Interviewer: The target is a DUF3572 family protein from Rhodobacterales: MQRSRQAINREAAEVIGIQALGWLATQDDILMAFLGATGASMDDLRRGATDHAFLASVLGFLGNDDDWIRAFCDEVGLPYEQPMLAMQMLAGPSMMHWT

The starting nanobody is: EVQLLESGGGEVQPGGSLRLSCAASGFFLQLLMMSWYRQAPGKQREWVSTILYTGSTYYAESVKGRFTISRDNAKNTLYLQMSSLRAEDTAVYYCAAGVRFGPDRPSVDEKYYKYWGQGTLVTVKP

Backbone model:
Amino acid sequence: MQRSRQAINREAAEVIGIQALGWLATQDDILMAFLGATGASMDDLRRGATDHAFLASVLGFLGNDDDWIRAFCDEVGLPYEQPMLAMQMLAGPSMMHWT
Amino acid sequence: EVQLLESGGGEVQPGGSLRLSCAASGFFLQLLMMSWYRQAPGKQREWVSTILYTGSTYYAESVKGRFTISRDNAKNTLYLQMSSLRAEDTAVYYCAAGVRFGPDRPSVDEKYYKYWGQGTLVTVKP
């Protein structure tokens, strides 16, 4: 718990980002909200698994709703602070406007 | 909604081969942890093989060298190529999907797999 609050390494952040994208794709209502909010297409989702900025945008979007973060984390077994730490690692300073 | 549908089961003689398919819908198969399980009559369901999002593959000792897990991301389909089949391979085979995976060896505990197909029967007859 406490180690995960400080920072996570890039590899762990990548895993969390891919888990979030995969989870989002199984959540019909949240997925539609994401596509509407971002203008992303279903093909963008297919390609996004290797794009850290895209993965960060998914995590940032989930962070707008505490219930979504809780549902995601409960399913994958993550502390609730981990998605935002992963988002920050994947985005870097120049991409933080997504949050 | 997520759906998994296995196919390709059937009867085969010892030493024969079969290819199982698992068609997925409602998610992108390459983004989840995908596994095959099997259940022989009167036995507990057992893990057979896993493919991770990285493409890394893992196999139960009883099937190593005989079974190959693979996926076709364009068709959103998981495969299990089975060769050198034996009587003890007779079982209902299930595909399963879950979001929980680590950077190392995946867990084989069924509780990590939320989505399951209905199964396809493989019978190896003398």

Designer: All structures and changes in binding here are predictions, not measurements.

Interviewer: Numbering sequentially along each chain, what does the binder replacement K114Y in CDR3 do?

Designer: It is predicted to weaken binding. Lys114 forms a salt bridge with target Glu75, which neutral tyrosine cannot do, and the variant has no reliable placement. Lysine stays.

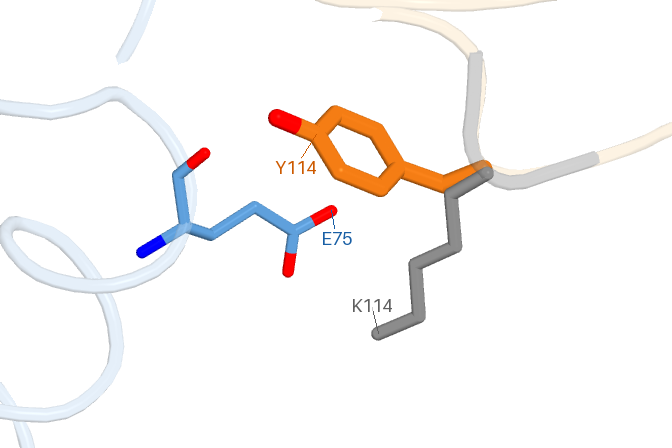
K114Y overlaid on the earlier pose by target Glu75, with the old side chain gray, the new orange and target residues blue. Throughout, dashed lines are the polar contacts of just the one model drawn; only those that persist from model to model count as bonds in the text.

Interviewer: What about F28L and L32I in CDR1, with F101V in CDR3?

Designer: Predicted affinity decreases, so none is kept. Phe28 lies against target Ala25, Met42, Leu45 and Arg46, Leu32 against target Gly22, and Phe101 against target Val15 and Gln19. Smaller or differently branched side chains may cover these surfaces poorly, but the variant's pose is uncertain.

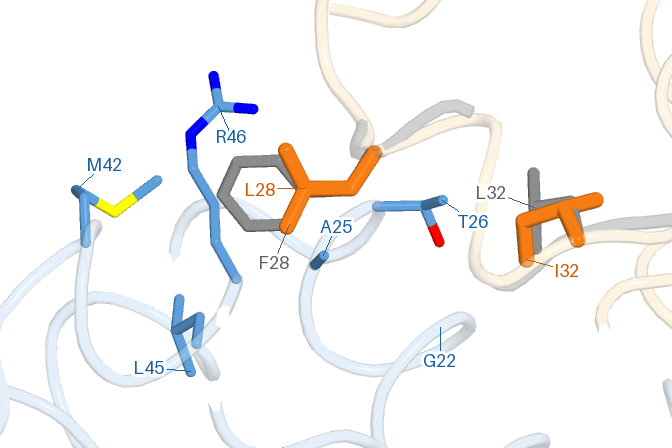
F28L and L32I overlaid on the earlier pose near target Gly22, Met42 and Leu45.

Interviewer: And V99L in CDR3?

Designer: The modelled interface improves greatly, and this becomes the working design. Leucine keeps valine's backbone hydrogen bond to target Gln19 and contact with Glu75, but trades Val76 for Gly22 and Trp23. Its extra carbon probably lets it reach that nonpolar patch of helix. Binder Arg100 also gains hydrogen bonds to the target backbone at Asp74 and Glu75, and binder Tyr115 gains one to Glu75.

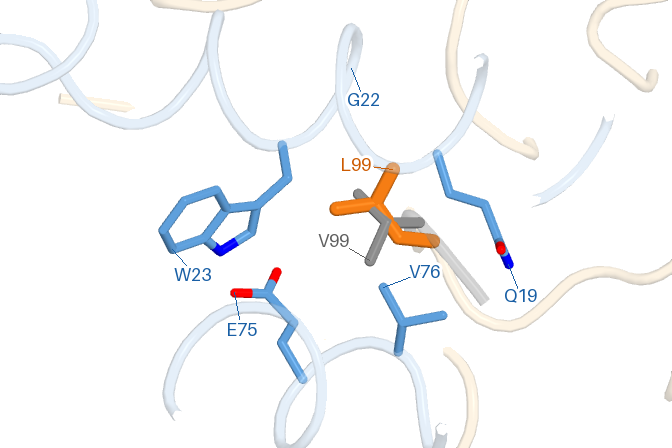
V99L among target Gln19, Gly22 and Trp23.

Interviewer: How does L32F fare?

Designer: It is predicted to be advantageous and is carried forward. Both residues rest on target Gly22, whose lack of a side chain may leave room for a flat ring. Binder Leu31 now reaches target Ile18, although target Glu75 loses its Leu99 contact and Tyr115 hydrogen bond.

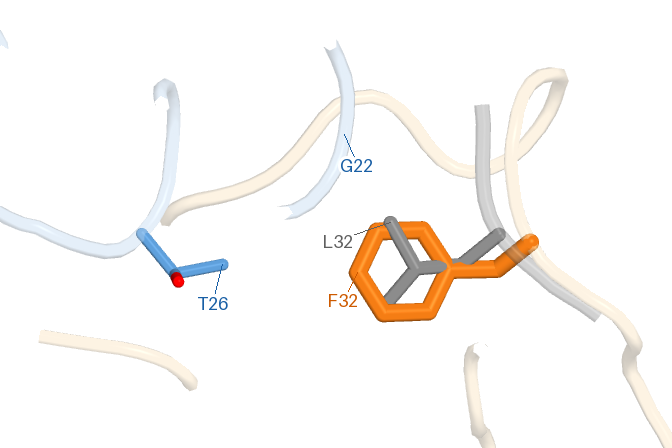
L32F beside target Gly22 and Thr26.

Interviewer: What follows from R100E in CDR3?

Designer: Predicted affinity decreases sharply, so arginine stays. It sits against target Glu75 and Val76, whereas glutamate only grazes Gln19 and Val76. Repulsion from the target's acidic Asp74 and Glu75 is a plausible cause.

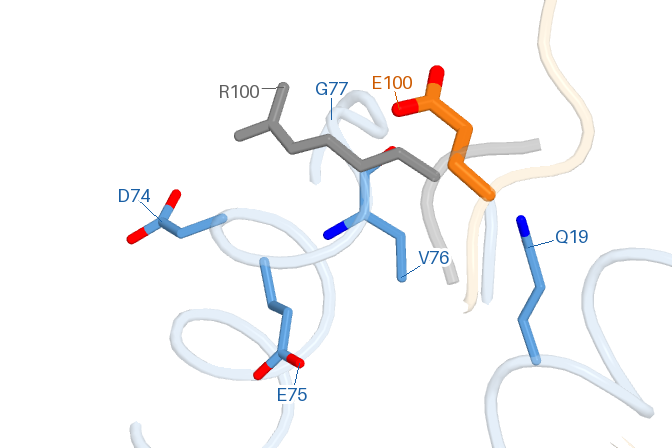
R100E near target Asp74, Glu75 and Val76.

Interviewer: And F28M, L99Q and F101Y together?

Designer: The modelled interface deteriorates badly, and all are dropped. Met28 picks up target Leu21 but loses Ala25 and Met42. Gln99 adds a hydrogen bond to target Gln19, while Tyr101 loses the backbone one Phe101 makes there. Poorer nonpolar packing may outweigh the gains, but no single replacement can be blamed.

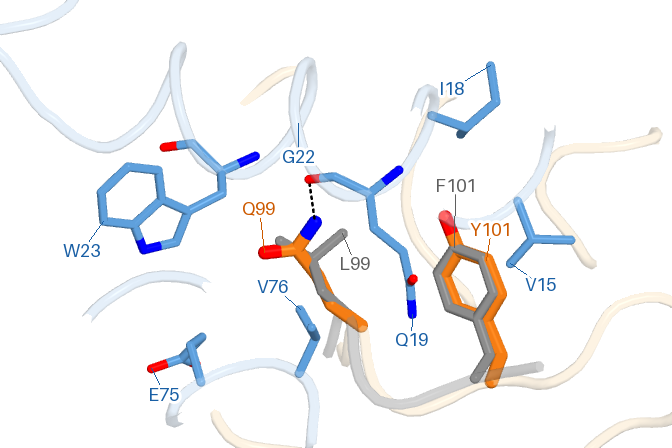
L99Q and F101Y near target Val15, Gln19 and Trp23.

Interviewer: What does L99S do?

Designer: It is predicted to weaken binding, so leucine remains. Serine preserves the backbone hydrogen bond to target Gln19 but gives up Trp23 and Val76, which leucine touches in the working design. It seems too short and polar to cover them.

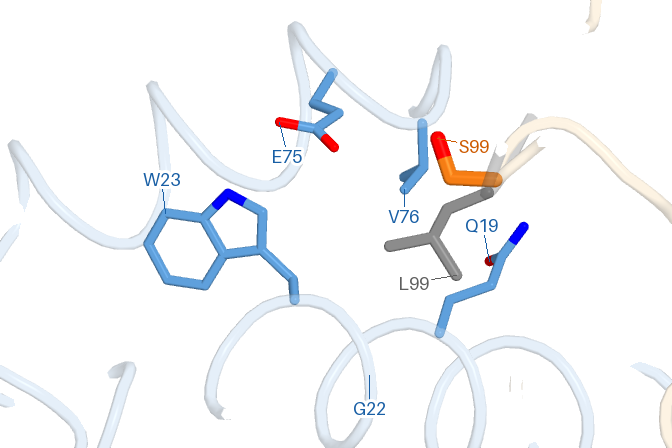
L99S near target Gln19, Trp23 and Val76.

Interviewer: And L99Y?

Designer: That is predicted to be very damaging and is discarded. Tyrosine touches target Gln19, Trp23, Glu75 and Val76, but the backbone hydrogen bond to Gln19 passes to binder Arg100, which leaves Glu75 and Val76. Binder Phe101 also leaves target Val15. The ring apparently displaces the loop.

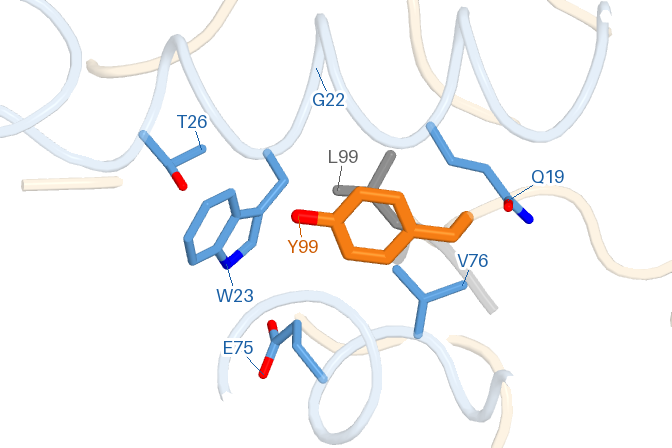
L99Y among target Gln19, Trp23 and Glu75.

Interviewer: What about a CDR3 round of R100Y, G102R and K114R?

Designer: Predicted affinity decreases steeply, and the working design stands. Arg114 retains the salt bridge to target Glu75, and position 102 makes no lasting contact either way. Tyr100 gains a backbone hydrogen bond to target Gln19 but loses Glu75 and Val76, making it a suspect, though this round cannot isolate it.

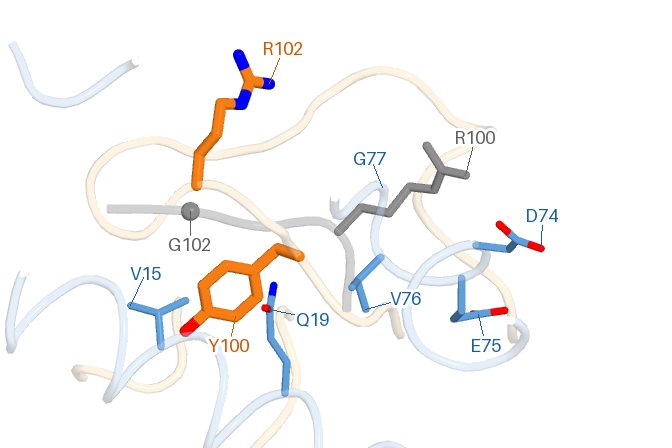
R100Y and G102R near target Gln19, Glu75 and Val76.

Interviewer: And G26F and F28Y in CDR1, with F101I?

Designer: They are predicted to weaken binding greatly and are set aside. Binder Gly26 skims target Ala25 and Thr26, where a ring might crowd. Tyr28 adds a hydroxyl by a largely nonpolar patch, and Ile101 removes the ring beside target Val15. Without a dependable pose, these explanations remain guesses.

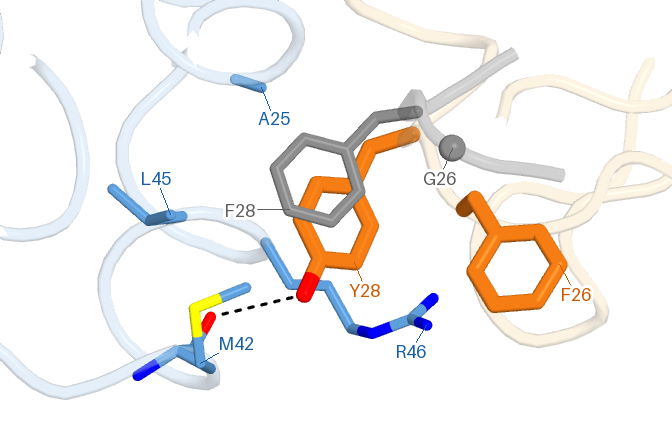
F28Y and G26F near target Ala25, Met42, Leu45 and Arg46.

Interviewer: How about Q30E in CDR1, Y53F in CDR2 and R100N?

Designer: Predicted affinity increases, and all three join the working design. Gln30 only brushes target Arg46, but negatively charged Glu30 forms a salt bridge with it, and binder framework residues Asn73 and Asn76 add hydrogen bonds to the same arginine. Phe53, lacking tyrosine's hydroxyl, keeps target Ile18 and adds Val15. Asn100 holds target Val76 but loses Glu75. This round alone cannot divide the credit.

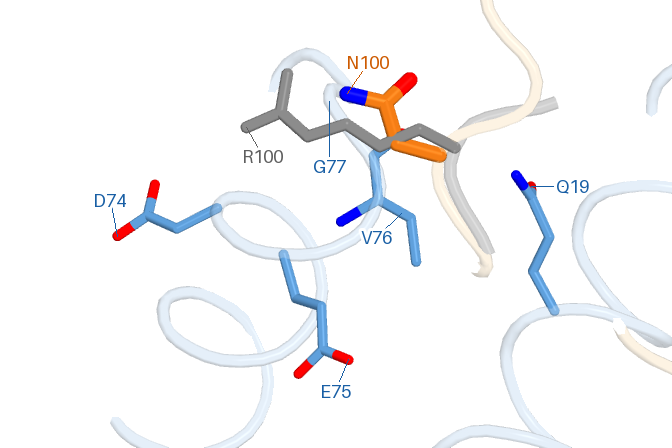
R100N near target Asp74, Glu75 and Val76.

Interviewer: What happens with E30Q alone?

Designer: The modelled interface deteriorates markedly, so glutamate stays. The salt bridge and both framework hydrogen bonds to target Arg46 disappear, as does binder Phe53's contact with target Val15. This isolates Glu30 as important, perhaps because its charge draws that side of the nanobody into place.

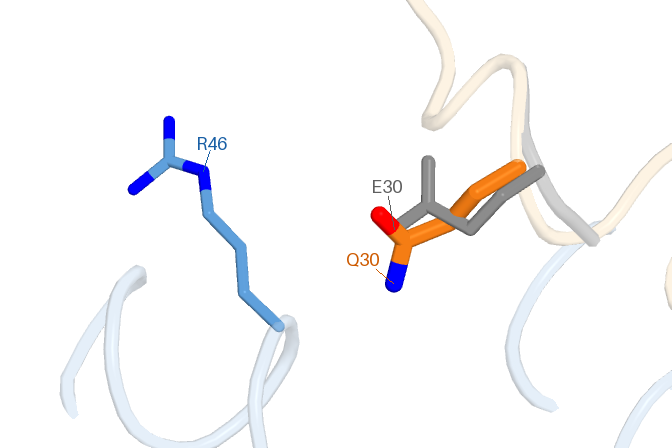
E30Q beside target Arg46.

Interviewer: And N100Y?

Designer: It is predicted to be severely damaging, and asparagine remains. Asn100 rests on target Val76, while tyrosine hardly reaches it or Gln19. Binder Leu31, Phe53 and Asn76 lose contacts too, suggesting that the bulky ring shifts the whole binder.

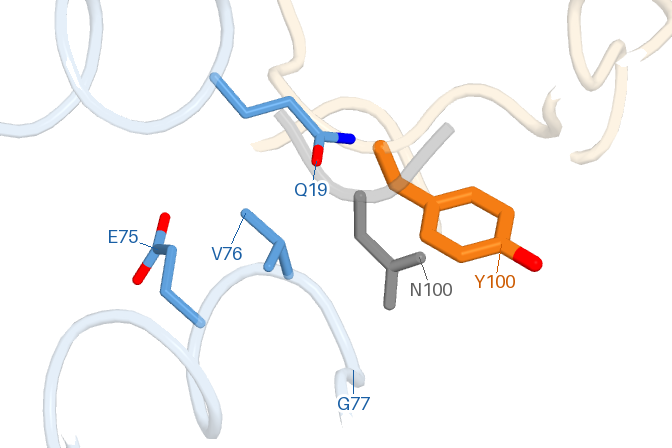
N100Y near target Gln19, Glu75 and Val76.

Interviewer: What does F32Y do?

Designer: Predicted affinity decreases greatly, so phenylalanine is retained. Tyrosine still lies on target Gly22 and even adds a hydrogen bond to its backbone, so the contacts do not explain the result. Stripping water from the hydroxyl may cost more than that bond returns.

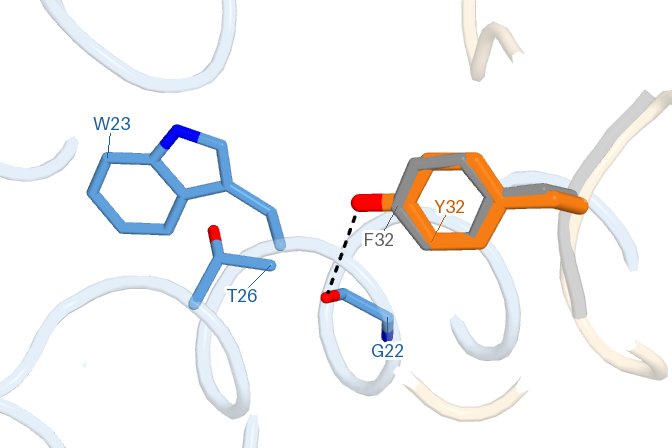
F32Y beside target Gly22, Trp23 and Thr26.

Interviewer: And L99F?

Designer: It is predicted to weaken binding considerably, and leucine stays. The ring keeps target Trp23 and adds Glu75 and Val76, but leaves Gly22, and the backbone hydrogen bond to Gln19 again moves to binder position 100. Since tyrosine behaves similarly, bulk is a likelier problem than the hydroxyl.

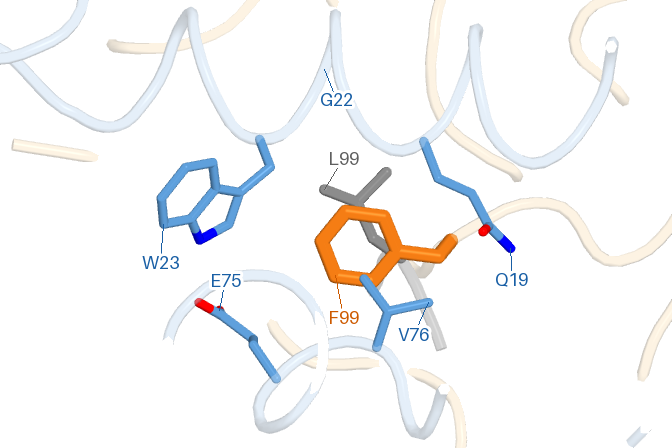
L99F among target Gln19, Gly22 and Trp23.

Interviewer: What about G26D and F53E, with Y115M in CDR3?

Designer: The modelled interface deteriorates severely, and none is adopted. Binder Gly26 and Tyr115 have only glancing contacts, whereas Phe53 covers target Val15 and Ile18. A charge would probably suit that greasy surface poorly, but the variant cannot be placed reliably and the effects are entangled.

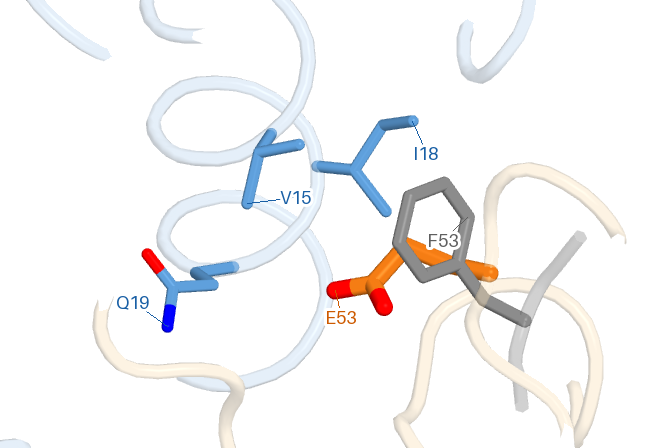
F53E near target Val15, Ile18 and Gln19.

Interviewer: How does L52I in CDR2 fare?

Designer: It is predicted to be damaging, so leucine is kept. Neither residue consistently touches the target, and the contacts offer no explanation.

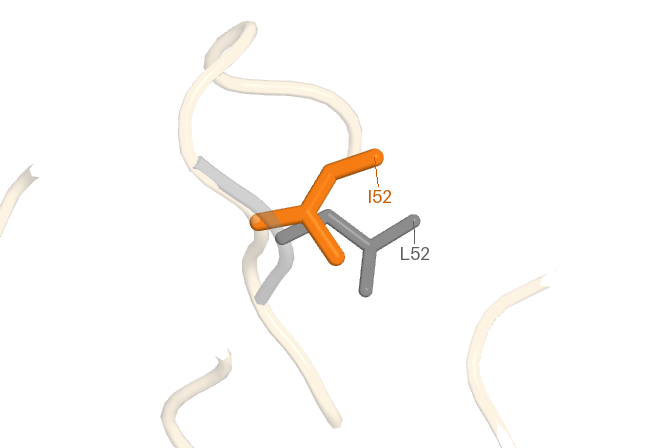
L52I, with no target residue close enough to draw.

Interviewer: And L29D in CDR1?

Designer: Predicted affinity decreases sharply, leaving the working design unchanged. Leu29 scarcely meets target Arg46, yet the aspartate variant finds no convincing pose. The leucine may support the shape of its own loop, which a short, charged side chain could disturb.

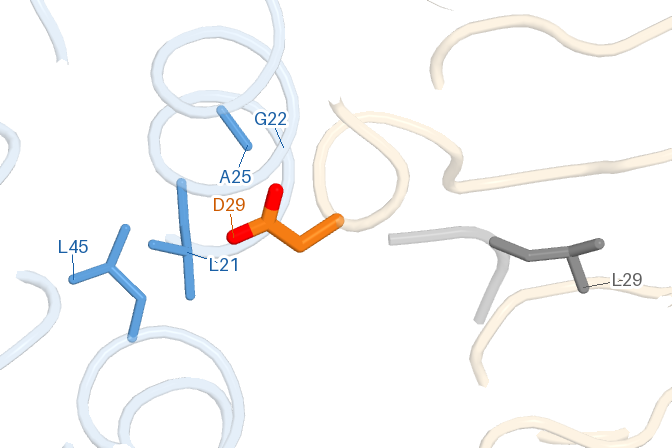
L29D overlaid on the earlier pose near target Leu21, Ala25 and Leu45.

Interviewer: What comes of L31G, F32M and N100Y?

Designer: Together they are predicted to be highly damaging and are not kept. Glycine removes the CDR1 side chain covering target Ile18, Leu21 and Gly22, methionine replaces the ring over Gly22, and N100Y is already unfavorable alone. No trustworthy pose emerges to show what each contributes.

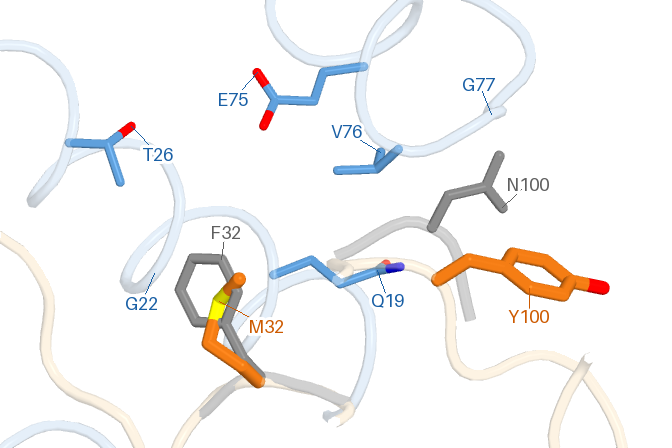
N100Y and F32M overlaid on the earlier pose near target Gly22 and Val76.

Interviewer: Which design ranks highest overall?

Designer: The one carrying Q30E, L32F, Y53F, V99L and R100N. Its interface is confidently modelled, and its predicted binding is far stronger than at the start: EVQLLESGGGEVQPGGSLRLSCAASGFFLELFMMSWYRQAPGKQREWVSTILFTGSTYYAESVKGRFTISRDNAKNTLYLQMSSLRAEDTAVYYCAAGLNFGPDRPSVDEKYYKYWGQGTLVTVKP

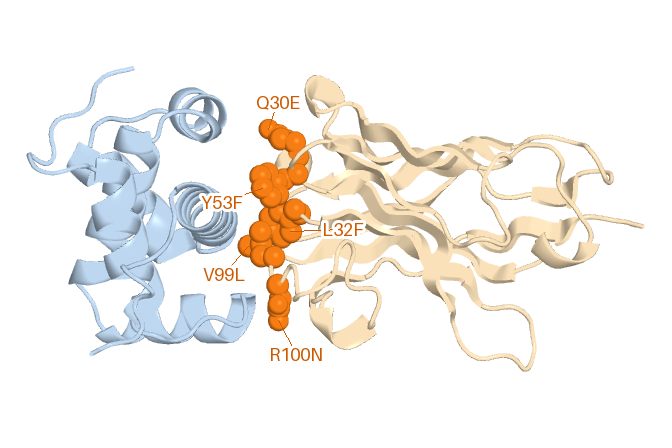
The final complex, with the target pale blue, the binder pale orange and side chains that differ from the start as orange spheres.

Interviewer: What does this target want from a binder?

Designer: The predictions favor well-fitted nonpolar side chains against its helices: Phe28 on target Ala25, Met42 and Leu45, Leu31 and Phe32 around target Gly22, and Phe53 and Phe101 near target Val15. Position 99 favors leucine, which reaches target Trp23 while keeping its backbone hydrogen bond to Gln19. Complementary charges flank this surface, with Glu30 facing target Arg46 and Lys114 facing target Glu75. Arginine or asparagine at 100 maintains contact with target Val76. The choices at 28, 31, 53 and 101 are less certain, since those positions change only in combinations.

The predictions disfavor rings or serine at 99, glutamate or tyrosine at 100, and tyrosine at 32 or 114. They also favor leaving binder Leu29 and Leu52 in place, however little those residues touch the target.